# Computed antibody designs against DNA polymerase subunit beta, change by change

The target is DNA polymerase subunit beta from Imperialibacter, possibly a single domain of it.

Target sequence: MFVVDYISRREKEFSKVCSKNHVSKLYAFGSSVSNKFDAERSDIDLLVEINEADPVVKGSLLLDFLEDAELFFGRRVDMLTDQPIKNKILAENIERTKVLIYDREKQKVPA

Starting antibody, heavy-chain then light-chain variable domain: VH: EVQLVESGGGLMRPGGSLKLSCAASGFTFDDYHMSWVRQTPEKRLEWVAYITSLSNIIYYADTEKGRFTISRDNAKNTLYLQLSSLKIEDTAMYYCVRNDEEKDTMDYWGQGTSVTVSS VL: DIKMTQSPSSMYASLGERVTFTCKASQDVNNYLSWFQQRPGKSPKTLIYRATNLFDGVPSRFSGSGSGQDYSLTISSLEYEDMGVYFCLQMNPLTFTFGGGTKLELK

The two are predicted to dock like this:
């Protein structure tokens, strides 16, 4: 199952899940956005940005979002944060494959 | 009755820019994903861009990537396509199209707006 | 990129005749295939979605069939108003691809 198709069919529910947890941007990446994704078996790989300055509060929001995302997708989610990624191979793979799936700023009207 | 009315087409030189608009009525606009599809002078249909009902997910045809920007204003029931760096091969009739996720199809089409790029 | 091949590119048929158009995908599109009619001077209209389902308001003389890579649109008894160009569309990858169209002309 393509992650993008799953979200698009439930976009209002998905947007509420993201906004509830203060998500500013969310990407799917790696096998989650490939034609090789196995709808029955694959985990969903997400890269999340949370709009929160207090690291304790941000950590709580991240855990809540992980729980809500796993409930929404009905499967395990592997979640990375917006902190710098030291592994250059992983960082390059994420940048090459990532697909934006939520952006709070895109809810605003473009002029 | 579902209506989609495009506007903003015209005659441009290569390298120019245009912003197309599509006014939607007769349905709940923010319940539907939208596309732009163009028809070339050779009568071929080419999908150009796709945007989900809340703009969270946006896709472009590979040939238009980086030159075109799709957007929508759900408060005004309007879909947009910003065309930049226009080429002669972008000459086409541009259609505003409603996507239906339950039926997995493009279910309603506008009348189109004409874009001509010539030197 | 999925290639969609329609055949024939054009055909002539008589009123009341049974007419079949074909659409072949370069890979399995899992019945995510639509058919559209474009009458002369008009924008396209949806006929068939998910390979076999008749869109609202489309006459029952239209039907779709096929699976995998091979799909067909049939008009059971051709009427004058059926003149135009017929397109297929696949939506099974993240991009969308139209066929080249089949022009139907009346004898």
């Amino acid at each position: 199952m393509f992650v993008v198709d799953y979200i698009s069919r439930r976009e209002k529910e998905f947007s509420k899940v993201c906004s509830k947890n203060h998500v500013s941007k969310l990407y799917a990446f790696g096998s989650s956005v490939s034609n090789k994704f196995d709808a029955e078996r694959s985990d969903i790989d997400l890269l999340v940005e949370i709009n929160e300055a207090d690291p304790v509060v941000k950590g709580s929001l991240l855990l809540d979002f992980l729980e809500d995302a796993e409930l929404f997708f009905g499967r395990r989610v592997d979640m990375l944060t917006d902190q710098p990624i030291k592994n250059k191979i992983l960082a390059e793979n994420i940048e090459r494959t990532k697909v934006l799936i939520y952006d709070r700023e895109k809810q605003k009207v473009p002029a | 009755e579902v209506q989609l009315v495009e506007s903003g087409g015209g005659l441009m030189r290569p390298g120019g820019s245009l912003k197309l608009s599509c006014a939607a009525s007769g349905f709940t606009f923010d319940d539907y994903h939208m596309s732009w599809v163009r028809q070339t002078p050779e009568k071929r249909l080419e999908w150009v861009a796709y945007i989900t009902s809340l703009s969270n997910i946006i896709y472009y045809a590979d040939t238009e990537k980086g030159r075109f920007t799709i957007s929508r204003d759900n408060a005004k029931n309007t879909l947009y396509l910003q065309l930049s760096s226009l080429k002669i091969e972008d000459t086409a009739m541009y259609y505003c199209v409603r996507n239906d996720e339950e039926k997995d199809t493009m279910d309603y089409w506008g009348q189109g707006t004409s874009v001509t790029v010539s030197s | 990129d999925i290639k969609m091949t329609q055949s024939p590119s054009s055909m002539y048929a008589s009123l009341g005749e049974r007419v079949t158009f074909t659409c072949k995908a370069s890979q399995d599109v899992n019945n995510y295939l639509s058919w559209f009619q474009q009458r002369p001077g008009k924008s396209p209209k949806t006929l068939i979605y998910r390979a076999t389902n008749l869109f609202d308001g489309v006459p029952s003389r239209f039907s779709g069939s096929g699976s995998g890579q091979d799909y067909s649109l049939t008009i059971s008894s051709l009427e004058y108003e059926d003149m135009g160009v017929y397109f297929c569309l696949q939506m099974n990858p993240l991009t969308f691809t139209f066929g080249g169209g089949t022009k139907l002309e009346l004898k």

Every structure and every binding effect below is a computer prediction; nothing here has been measured in a lab.

## 1. Heavy-chain S53I

This design makes one change to the starting antibody, the first baseline: Ser53 in CDR-H2 of the heavy-chain becomes Ile (residues are counted straight along each chain). The predicted effect is positive, so S53I is carried forward.

In the baseline, heavy-chain Ser53 bonds to target Glu11 twice, through its backbone and through its side chain. Ile53 keeps the backbone hydrogen bond and gives up the other. Nearby, heavy-chain Asp30 gains a backbone hydrogen bond to target Lys12, and light-chain Arg50 no longer sits close to target Arg9, which carries the same charge. Some contacts go too: heavy-chain Asn56 loses its bond to target Ser15, and heavy-chain Ile57 its packing on target Ile101. A likely reading is that the serine hydroxyl is dispensable here, since the backbone still holds Glu11.

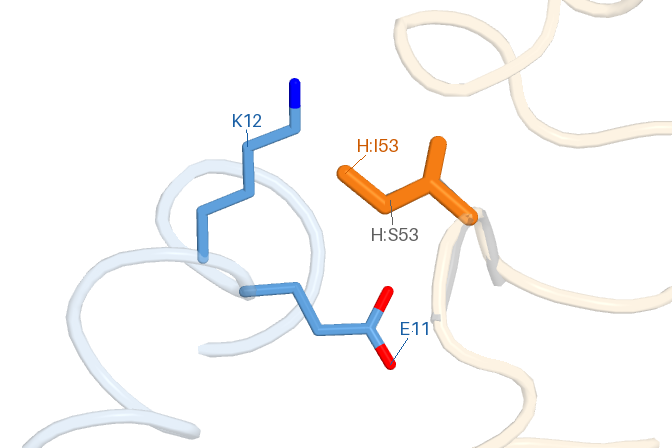
Close-up of heavy-chain S53I with target Glu11 and Lys12; the old side chain is gray, the new one orange and the target's residues blue. Each close-up shows one of several predicted models, with close polar atoms joined by dashes; the description keeps to bonds found in a majority of the models.

## 2. Heavy-chain D30R, Y50N, I53L and N56Y

Four heavy-chain changes go in together: D30R in CDR-H1, and Y50N, I53L and N56Y in CDR-H2. The predicted effect is strongly negative, and the baseline stays as it is.

The model no longer settles on a reliable way for this antibody to sit on the target, so there are no new contacts to read. What is at stake is clear from the baseline. Asp30 forms a salt bridge with target Lys12, Ile53 holds Glu11 through its backbone, and Asn56 bonds to Glu11 and Gln107 while packing against Ile101 and Tyr102. Tyr50 only grazes Ser8. D30R probably hurts, because it points a positive charge at a positive lysine, but the four changes can't be separated.

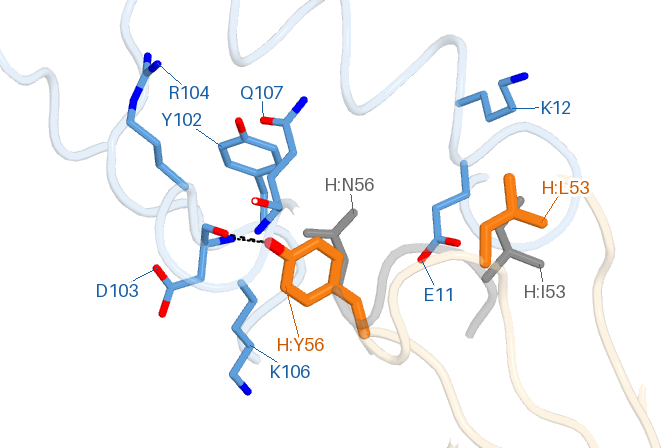
Close-up of heavy-chain N56Y and I53L, with target Glu11, Lys12, Tyr102, Asp103, Arg104, Lys106 and Gln107.

## 3. Heavy-chain H33F and I58L

Here His33 in CDR-H1 becomes Phe and Ile58 in CDR-H2 becomes Leu, both on the heavy-chain. Again the predicted effect is strongly negative, and neither change is kept.

The predicted complex loses its definition. In the baseline, the His33 side chain hydrogen-bonds to the backbone of target Ser8 and rests against that residue, while Ile58 makes only slight contact with target Lys106. Phenylalanine has no side-chain group that can make a hydrogen bond like histidine's, so H33F is the likelier source of trouble. That remains an inference, as the two changes arrive together.

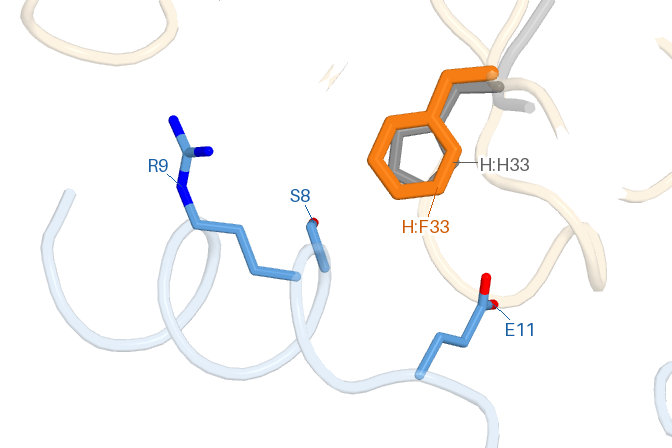
Close-up of heavy-chain H33F with target Ser8, Arg9 and Glu11.

## 4. Heavy-chain D31N and Y59D

This design changes Asp31 in CDR-H1 to Asn and Tyr59 in CDR-H2 to Asp, both on the heavy-chain. The model expects a strongly negative effect, so the baseline is unchanged.

Asp31 forms a salt bridge with target Lys12 in the baseline, and Tyr59 packs on target Val4. With both replaced, no dependable placement on the target emerges. Asparagine is close to aspartate in size but carries no charge, so it can't form that salt bridge, which may account for part of the loss. Y59D also swaps an aromatic ring for a negative charge beside a nonpolar valine, and the design doesn't show how much each change contributes.

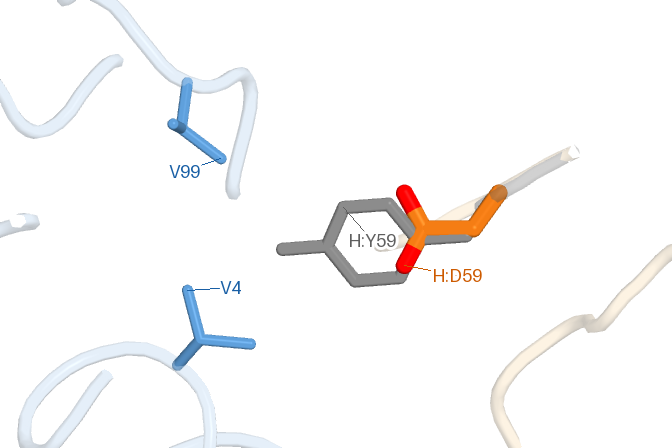
Close-up of heavy-chain Y59D, laid onto the earlier design's pose, with target Val4 and Val99.

## 5. Heavy-chain N56W, I57V, E101Y and D104T

Four more heavy-chain changes are combined: N56W and I57V in CDR-H2, E101Y and D104T in CDR-H3. The predicted effect is strongly negative, and none of them is carried forward.

The baseline uses all four positions. Asn56 bonds to Glu11 and Gln107, and Ile57 packs on target Val4 and Ile7. Glu101 and Asp104 both form salt bridges with target Arg9, though Glu101 also lies near target Asp5, a like charge. The new antibody has no trustworthy binding position. One plausible contributor is D104T, since threonine has no negative charge to offer Arg9, but the design can't single it out.

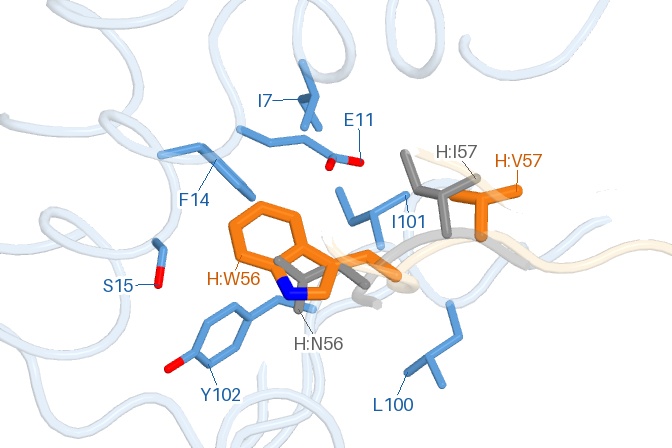
Close-up of heavy-chain N56W and I57V, with target Ile7, Glu11, Phe14, Ser15, Leu100, Ile101 and Tyr102.

## 6. Heavy-chain T52P, I53V, N56S and E101Y

Three changes fall in heavy-chain CDR-H2 (T52P, I53V, N56S) and one in CDR-H3 (E101Y). The outcome is another strongly negative predicted effect, with the baseline kept.

In the baseline, Thr52, Ile53 and Asn56 all hydrogen-bond to target Glu11, Thr52 through its side chain and Ile53 through its backbone. Glu101 holds Arg9. Once all four are replaced, the prediction doesn't converge on a believable complex. Proline's side chain can't make a hydrogen bond, so T52P probably costs the link to Glu11. Whether that alone would sink the design is unknown.

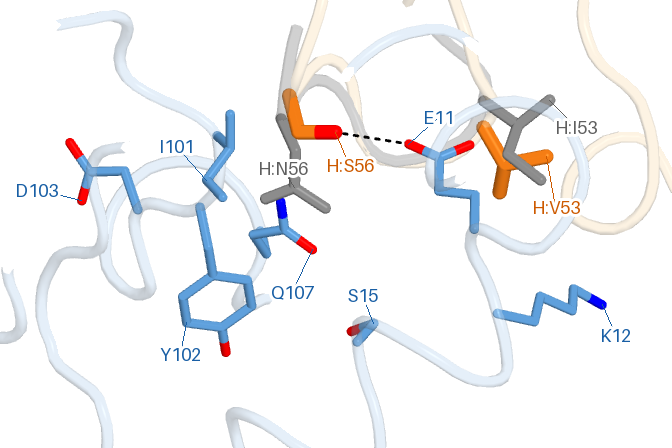
Close-up of heavy-chain N56S and I53V, with target Glu11, Lys12, Ser15, Ile101, Tyr102, Asp103 and Gln107.

## 7. Heavy-chain L54Y

Only one residue differs here: heavy-chain Leu54 in CDR-H2 becomes Tyr. For this single change the predicted effect is strongly negative, and Leu54 stays.

Because nothing else is altered, the result belongs to L54Y. In the baseline, Leu54 packs on target Glu11 and Lys12, and its backbone hydrogen-bonds to Glu11 and Gln107. With tyrosine there, the model can't place the antibody with any assurance. The likely explanation is size: a bulky ring replaces a compact side chain at a closely packed spot.

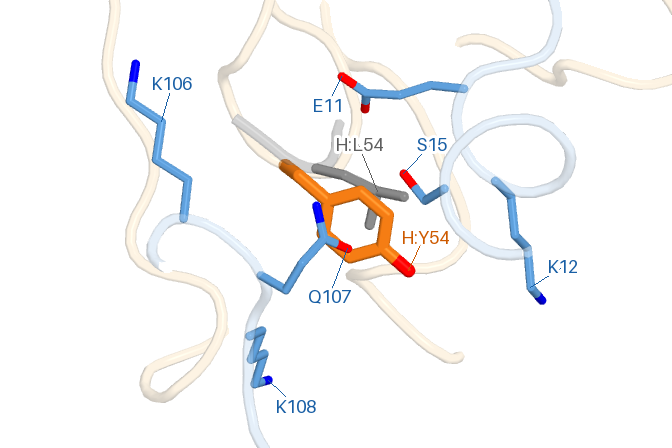
Close-up of heavy-chain L54Y with target Glu11, Lys12, Ser15, Lys106, Gln107 and Lys108.

## 8. Light-chain L94Y

The change moves to the light-chain, where Leu94 in CDR-L3 becomes Tyr. The predicted effect is neutral, so the baseline is retained.

Leu94 makes only light contact with target Met1 and Val4. Tyr94 does more on paper: it packs on both residues, and its side chain hydrogen-bonds to their backbones. The contacts don't explain why this brings no predicted gain.

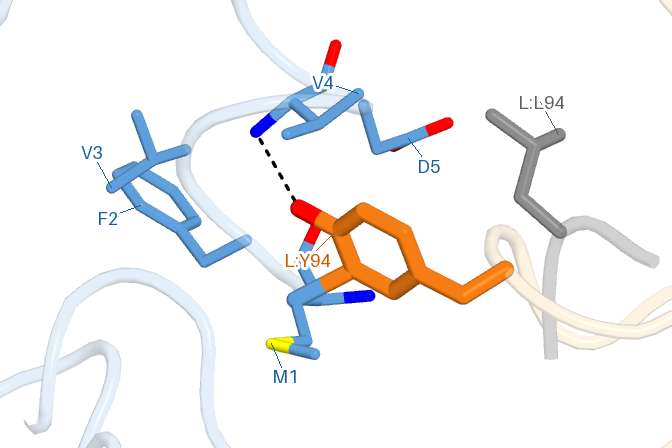
Close-up of light-chain L94Y with target Met1, Phe2, Val3, Val4 and Asp5.

## 9. Heavy-chain L54H and light-chain L94M

One change is made on each chain: L54H in heavy-chain CDR-H2 and L94M in light-chain CDR-L3. The predicted effect is strongly negative, and both are dropped.

Heavy-chain Leu54 is the residue packed on target Glu11 and Lys12, whereas light-chain Leu94 merely skims Met1 and Val4. No firm pose comes out of the prediction. Histidine is more polar than leucine and differs in shape, so L54H is the more probable cause, in keeping with the result for L54Y. Strictly, though, the pair is untested as single changes.

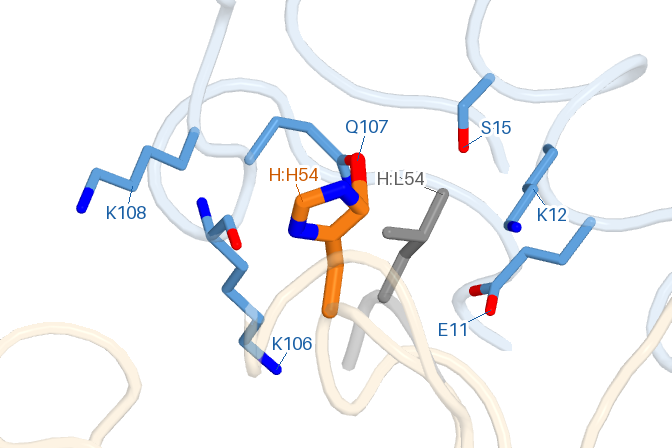
Close-up of heavy-chain L54H with target Glu11, Lys12, Ser15, Lys106, Gln107 and Lys108.

## 10. Heavy-chain I53Y and N56T

Two CDR-H2 positions on the heavy-chain change together, I53Y and N56T. The model gives a strongly negative predicted effect, and the baseline holds.

Ile53 keeps its backbone hydrogen bond to target Glu11 in the baseline. Asn56 bonds to Glu11 and Gln107 and packs on Ile101 and Tyr102. The altered antibody finds no convincing seat on the target, so its contacts can't be compared, and nothing shows which change does the damage.

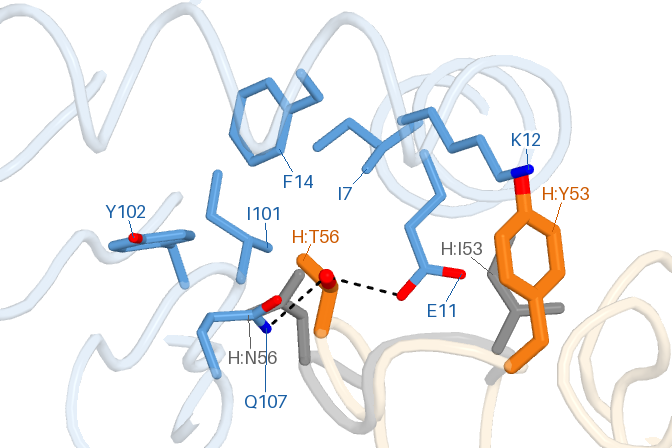
Close-up of heavy-chain N56T and I53Y, with target Ile7, Glu11, Lys12, Phe14, Ile101, Tyr102 and Gln107.

## 11. Heavy-chain I57F and E101T

This design pairs I57F in heavy-chain CDR-H2 with E101T in CDR-H3. The predicted effect is positive, and both changes join the baseline.

Ile57 packs on target Val4 and Ile7; Phe57 covers those two and Ile101 as well. Thr101 gives up the salt bridge that Glu101 makes with target Arg9, but it keeps the backbone hydrogen bond to Arg9 and removes a negative charge from beside target Asp5. There are costs, including Leu54's backbone bond to Gln107. The larger aromatic side chain probably suits this nonpolar patch, though the share owed to each change is unresolved.

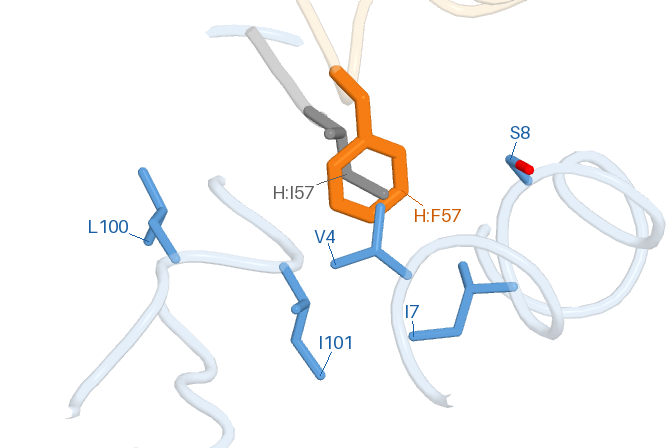
Close-up of heavy-chain I57F with target Val4, Ile7, Ser8, Leu100 and Ile101.

## 12. Heavy-chain D30H, T52H and F57L, light-chain L94V

Three heavy-chain changes (D30H in CDR-H1, T52H and F57L in CDR-H2) are joined by L94V in light-chain CDR-L3. The predicted effect is strongly negative, and the baseline is left alone.

Asp30 makes a salt bridge with target Lys12, Thr52 hydrogen-bonds to Glu11, and Phe57 packs on Val4, Ile7 and Ile101. On the light-chain, Leu94 leans on Val4. None of this can be traced in the new design, whose position on the target is unreliable. Histidine lacks aspartate's negative charge, so D30H may weaken the hold on Lys12, but four changes at once leave the blame shared.

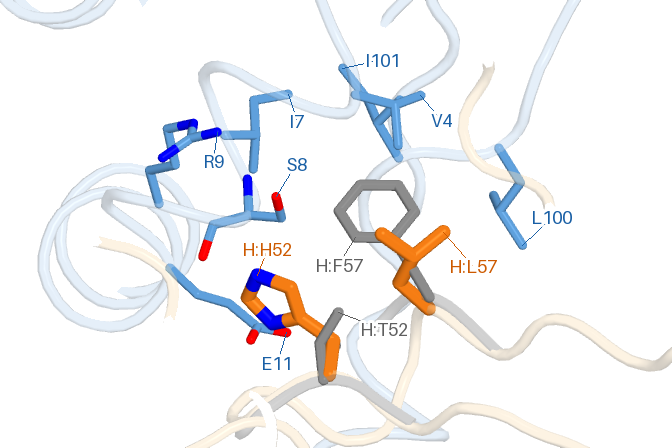
Close-up of heavy-chain F57L and T52H, laid onto the earlier design's pose, with target Val4, Ile7, Ser8, Arg9, Glu11, Leu100 and Ile101.

## 13. Heavy-chain Y32F, N56F and Y59S, light-chain M91V

The heavy-chain takes Y32F in CDR-H1 plus N56F and Y59S in CDR-H2, and the light-chain takes M91V in CDR-L3. Together they have a positive predicted effect, and all four are carried forward.

The contacts change most at position 56. Asn56 hydrogen-bonds to target Glu11 and Gln107; Phe56 gives up those bonds and packs on Glu11, Phe14, Ser15, Tyr102 and Gln107. Heavy-chain Thr52 now packs on Glu11 too. Tyr59 makes only faint contact with Val4, and Ser59 none that lasts, while positions 32 and 91 have no steady target contact before or after. N56F is the likeliest contributor, since a broad aromatic ring can cover more of this surface, but it isn't tested alone.

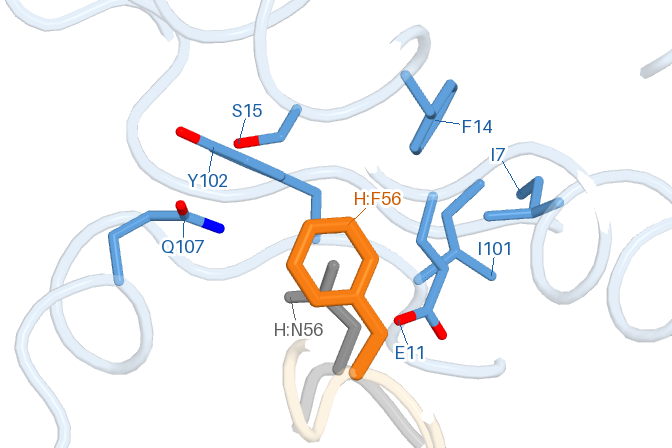
Close-up of heavy-chain N56F with target Ile7, Glu11, Phe14, Ser15, Ile101, Tyr102 and Gln107.

## 14. Heavy-chain L54S and D104N

Leu54 in CDR-H2 becomes Ser and Asp104 in CDR-H3 becomes Asn, both on the heavy-chain. The predicted effect is strongly negative, so both original residues remain.

This time the contacts can be read, and the antibody has shifted on the target. Ser54 hydrogen-bonds to Glu11 and to the backbone of Ser8, but Leu54's packing on Glu11 and Lys12 is gone. Asn104 loses the salt bridge with Arg9 and just brushes Met1. Heavy-chain Asp30 and Asp31 also lose their salt bridges with Lys12. Asparagine's missing charge plausibly explains the loss at Arg9; which change drives the shift is unclear.

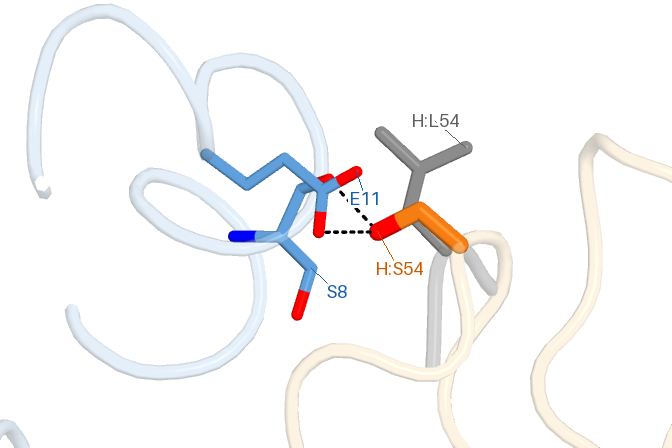
Close-up of heavy-chain L54S, with the old binder laid onto the new pose, and target Ser8 and Glu11.

## 15. Heavy-chain T52I and F56T

Both changes are in heavy-chain CDR-H2: T52I and F56T. They bring a strongly negative predicted effect, and the baseline stands.

Ile52 packs on target Ser8 and Glu11 but can't make Thr52's side-chain hydrogen bond to Glu11. Thr56 does bond to Glu11 and touches Ile101, yet the packing of Phe56 on Phe14, Ser15, Tyr102 and Gln107 disappears. The pose moves as well, and heavy-chain Ile53 and Leu54 lose their packing on Lys12. Threonine is probably too small to cover what phenylalanine covers, although T52I may share the blame.

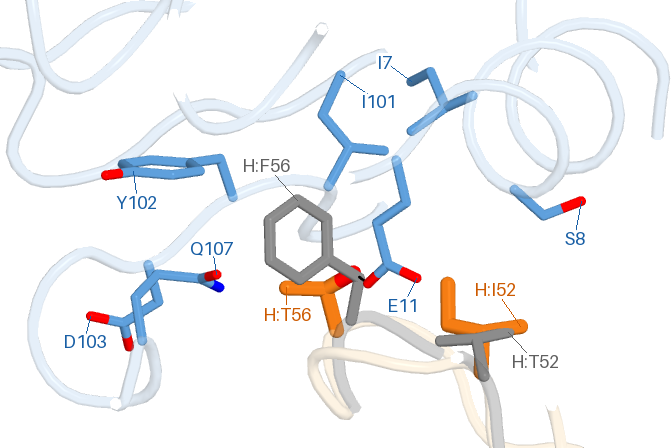
Close-up of heavy-chain F56T and T52I, with target Ile7, Ser8, Glu11, Ile101, Tyr102, Asp103 and Gln107.

## 16. Heavy-chain F56S and light-chain P93V

The pair here is F56S in heavy-chain CDR-H2 and P93V in light-chain CDR-L3. The predicted effect is strongly negative, and neither is adopted.

Ser56 hydrogen-bonds to target Glu11 and Gln107, but the packing on Phe14, Ser15 and Tyr102 vanishes. On the light-chain, Pro93 packs on target Asp5, while Val93 has no steady contact; neighboring Leu94 also comes away from Val4. As serine is small and polar, its new hydrogen bonds probably don't make up for the lost aromatic surface. P93V could add to the loss.

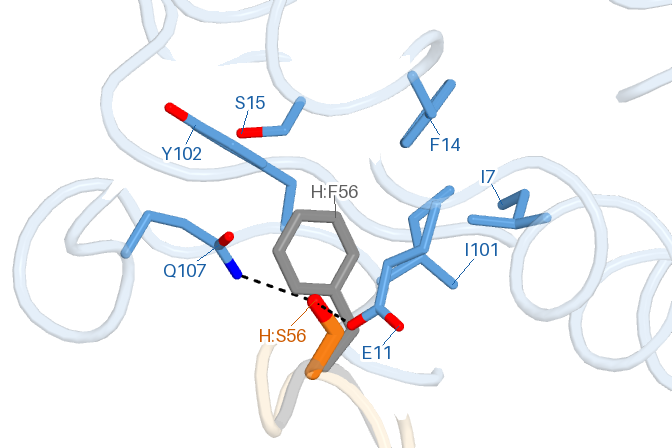
Close-up of heavy-chain F56S with target Ile7, Glu11, Phe14, Ser15, Ile101, Tyr102 and Gln107.

## The best design

The best design overall is the baseline set by design 13. It carries heavy-chain Y32F, S53I, N56F, I57F, Y59S and E101T, plus light-chain M91V. Compared with the starting antibody, its predicted effect is strongly positive.

Final antibody, heavy-chain then light-chain: VH: EVQLVESGGGLMRPGGSLKLSCAASGFTFDDFHMSWVRQTPEKRLEWVAYITILSFFISYADTEKGRFTISRDNAKNTLYLQLSSLKIEDTAMYYCVRNDTEKDTMDYWGQGTSVTVSS VL: DIKMTQSPSSMYASLGERVTFTCKASQDVNNYLSWFQQRPGKSPKTLIYRATNLFDGVPSRFSGSGSGQDYSLTISSLEYEDMGVYFCLQVNPLTFTFGGGTKLELK

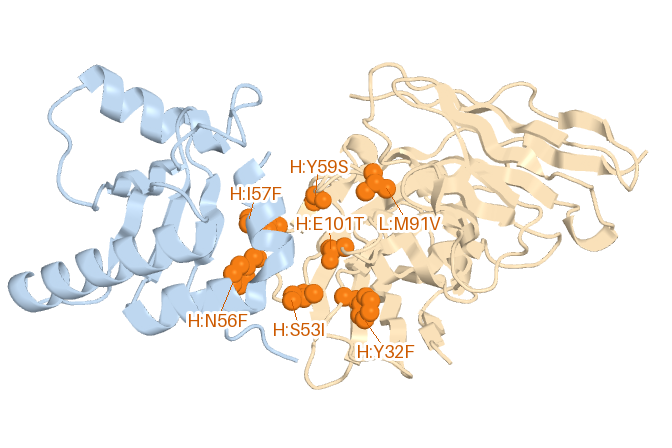
The whole final complex, with the target pale blue, the binder pale orange and the side chains that differ from the start shown as orange spheres.

## What this target wants from a binder

The predictions favor a heavy-chain that does most of the work, with CDR-H2 at the center. Position 54 wants leucine: tyrosine alone is strongly negative there, and histidine and serine appear only in failing pairs. Position 53 accepts isoleucine, the one change there tested by itself. Positions 56 and 57 seem to want phenylalanine, against the Phe14 and Tyr102 side and the Val4, Ile7 and Ile101 patch respectively, though each arrives with other changes. An aromatic ring at 56 is no guarantee, as the tyrosine and tryptophan versions sit in failing combinations.

Around that core, the predictions favor negative charges facing the target's positive ones: Asp30 and Asp31 toward Lys12, and Asp104 toward Arg9. Every design that replaces one of them does badly, always alongside other changes. Thr52 and His33 look worth keeping for their hydrogen bonds to Glu11 and Ser8, with the same caution. Position 101 tolerates threonine, which keeps the backbone bond to Arg9.

The things to avoid are a positive charge near Lys12, a bulky ring at 54, and small polar residues in place of Phe56. Light-chain position 94 seems more forgiving, since tyrosine there changes nothing in the prediction.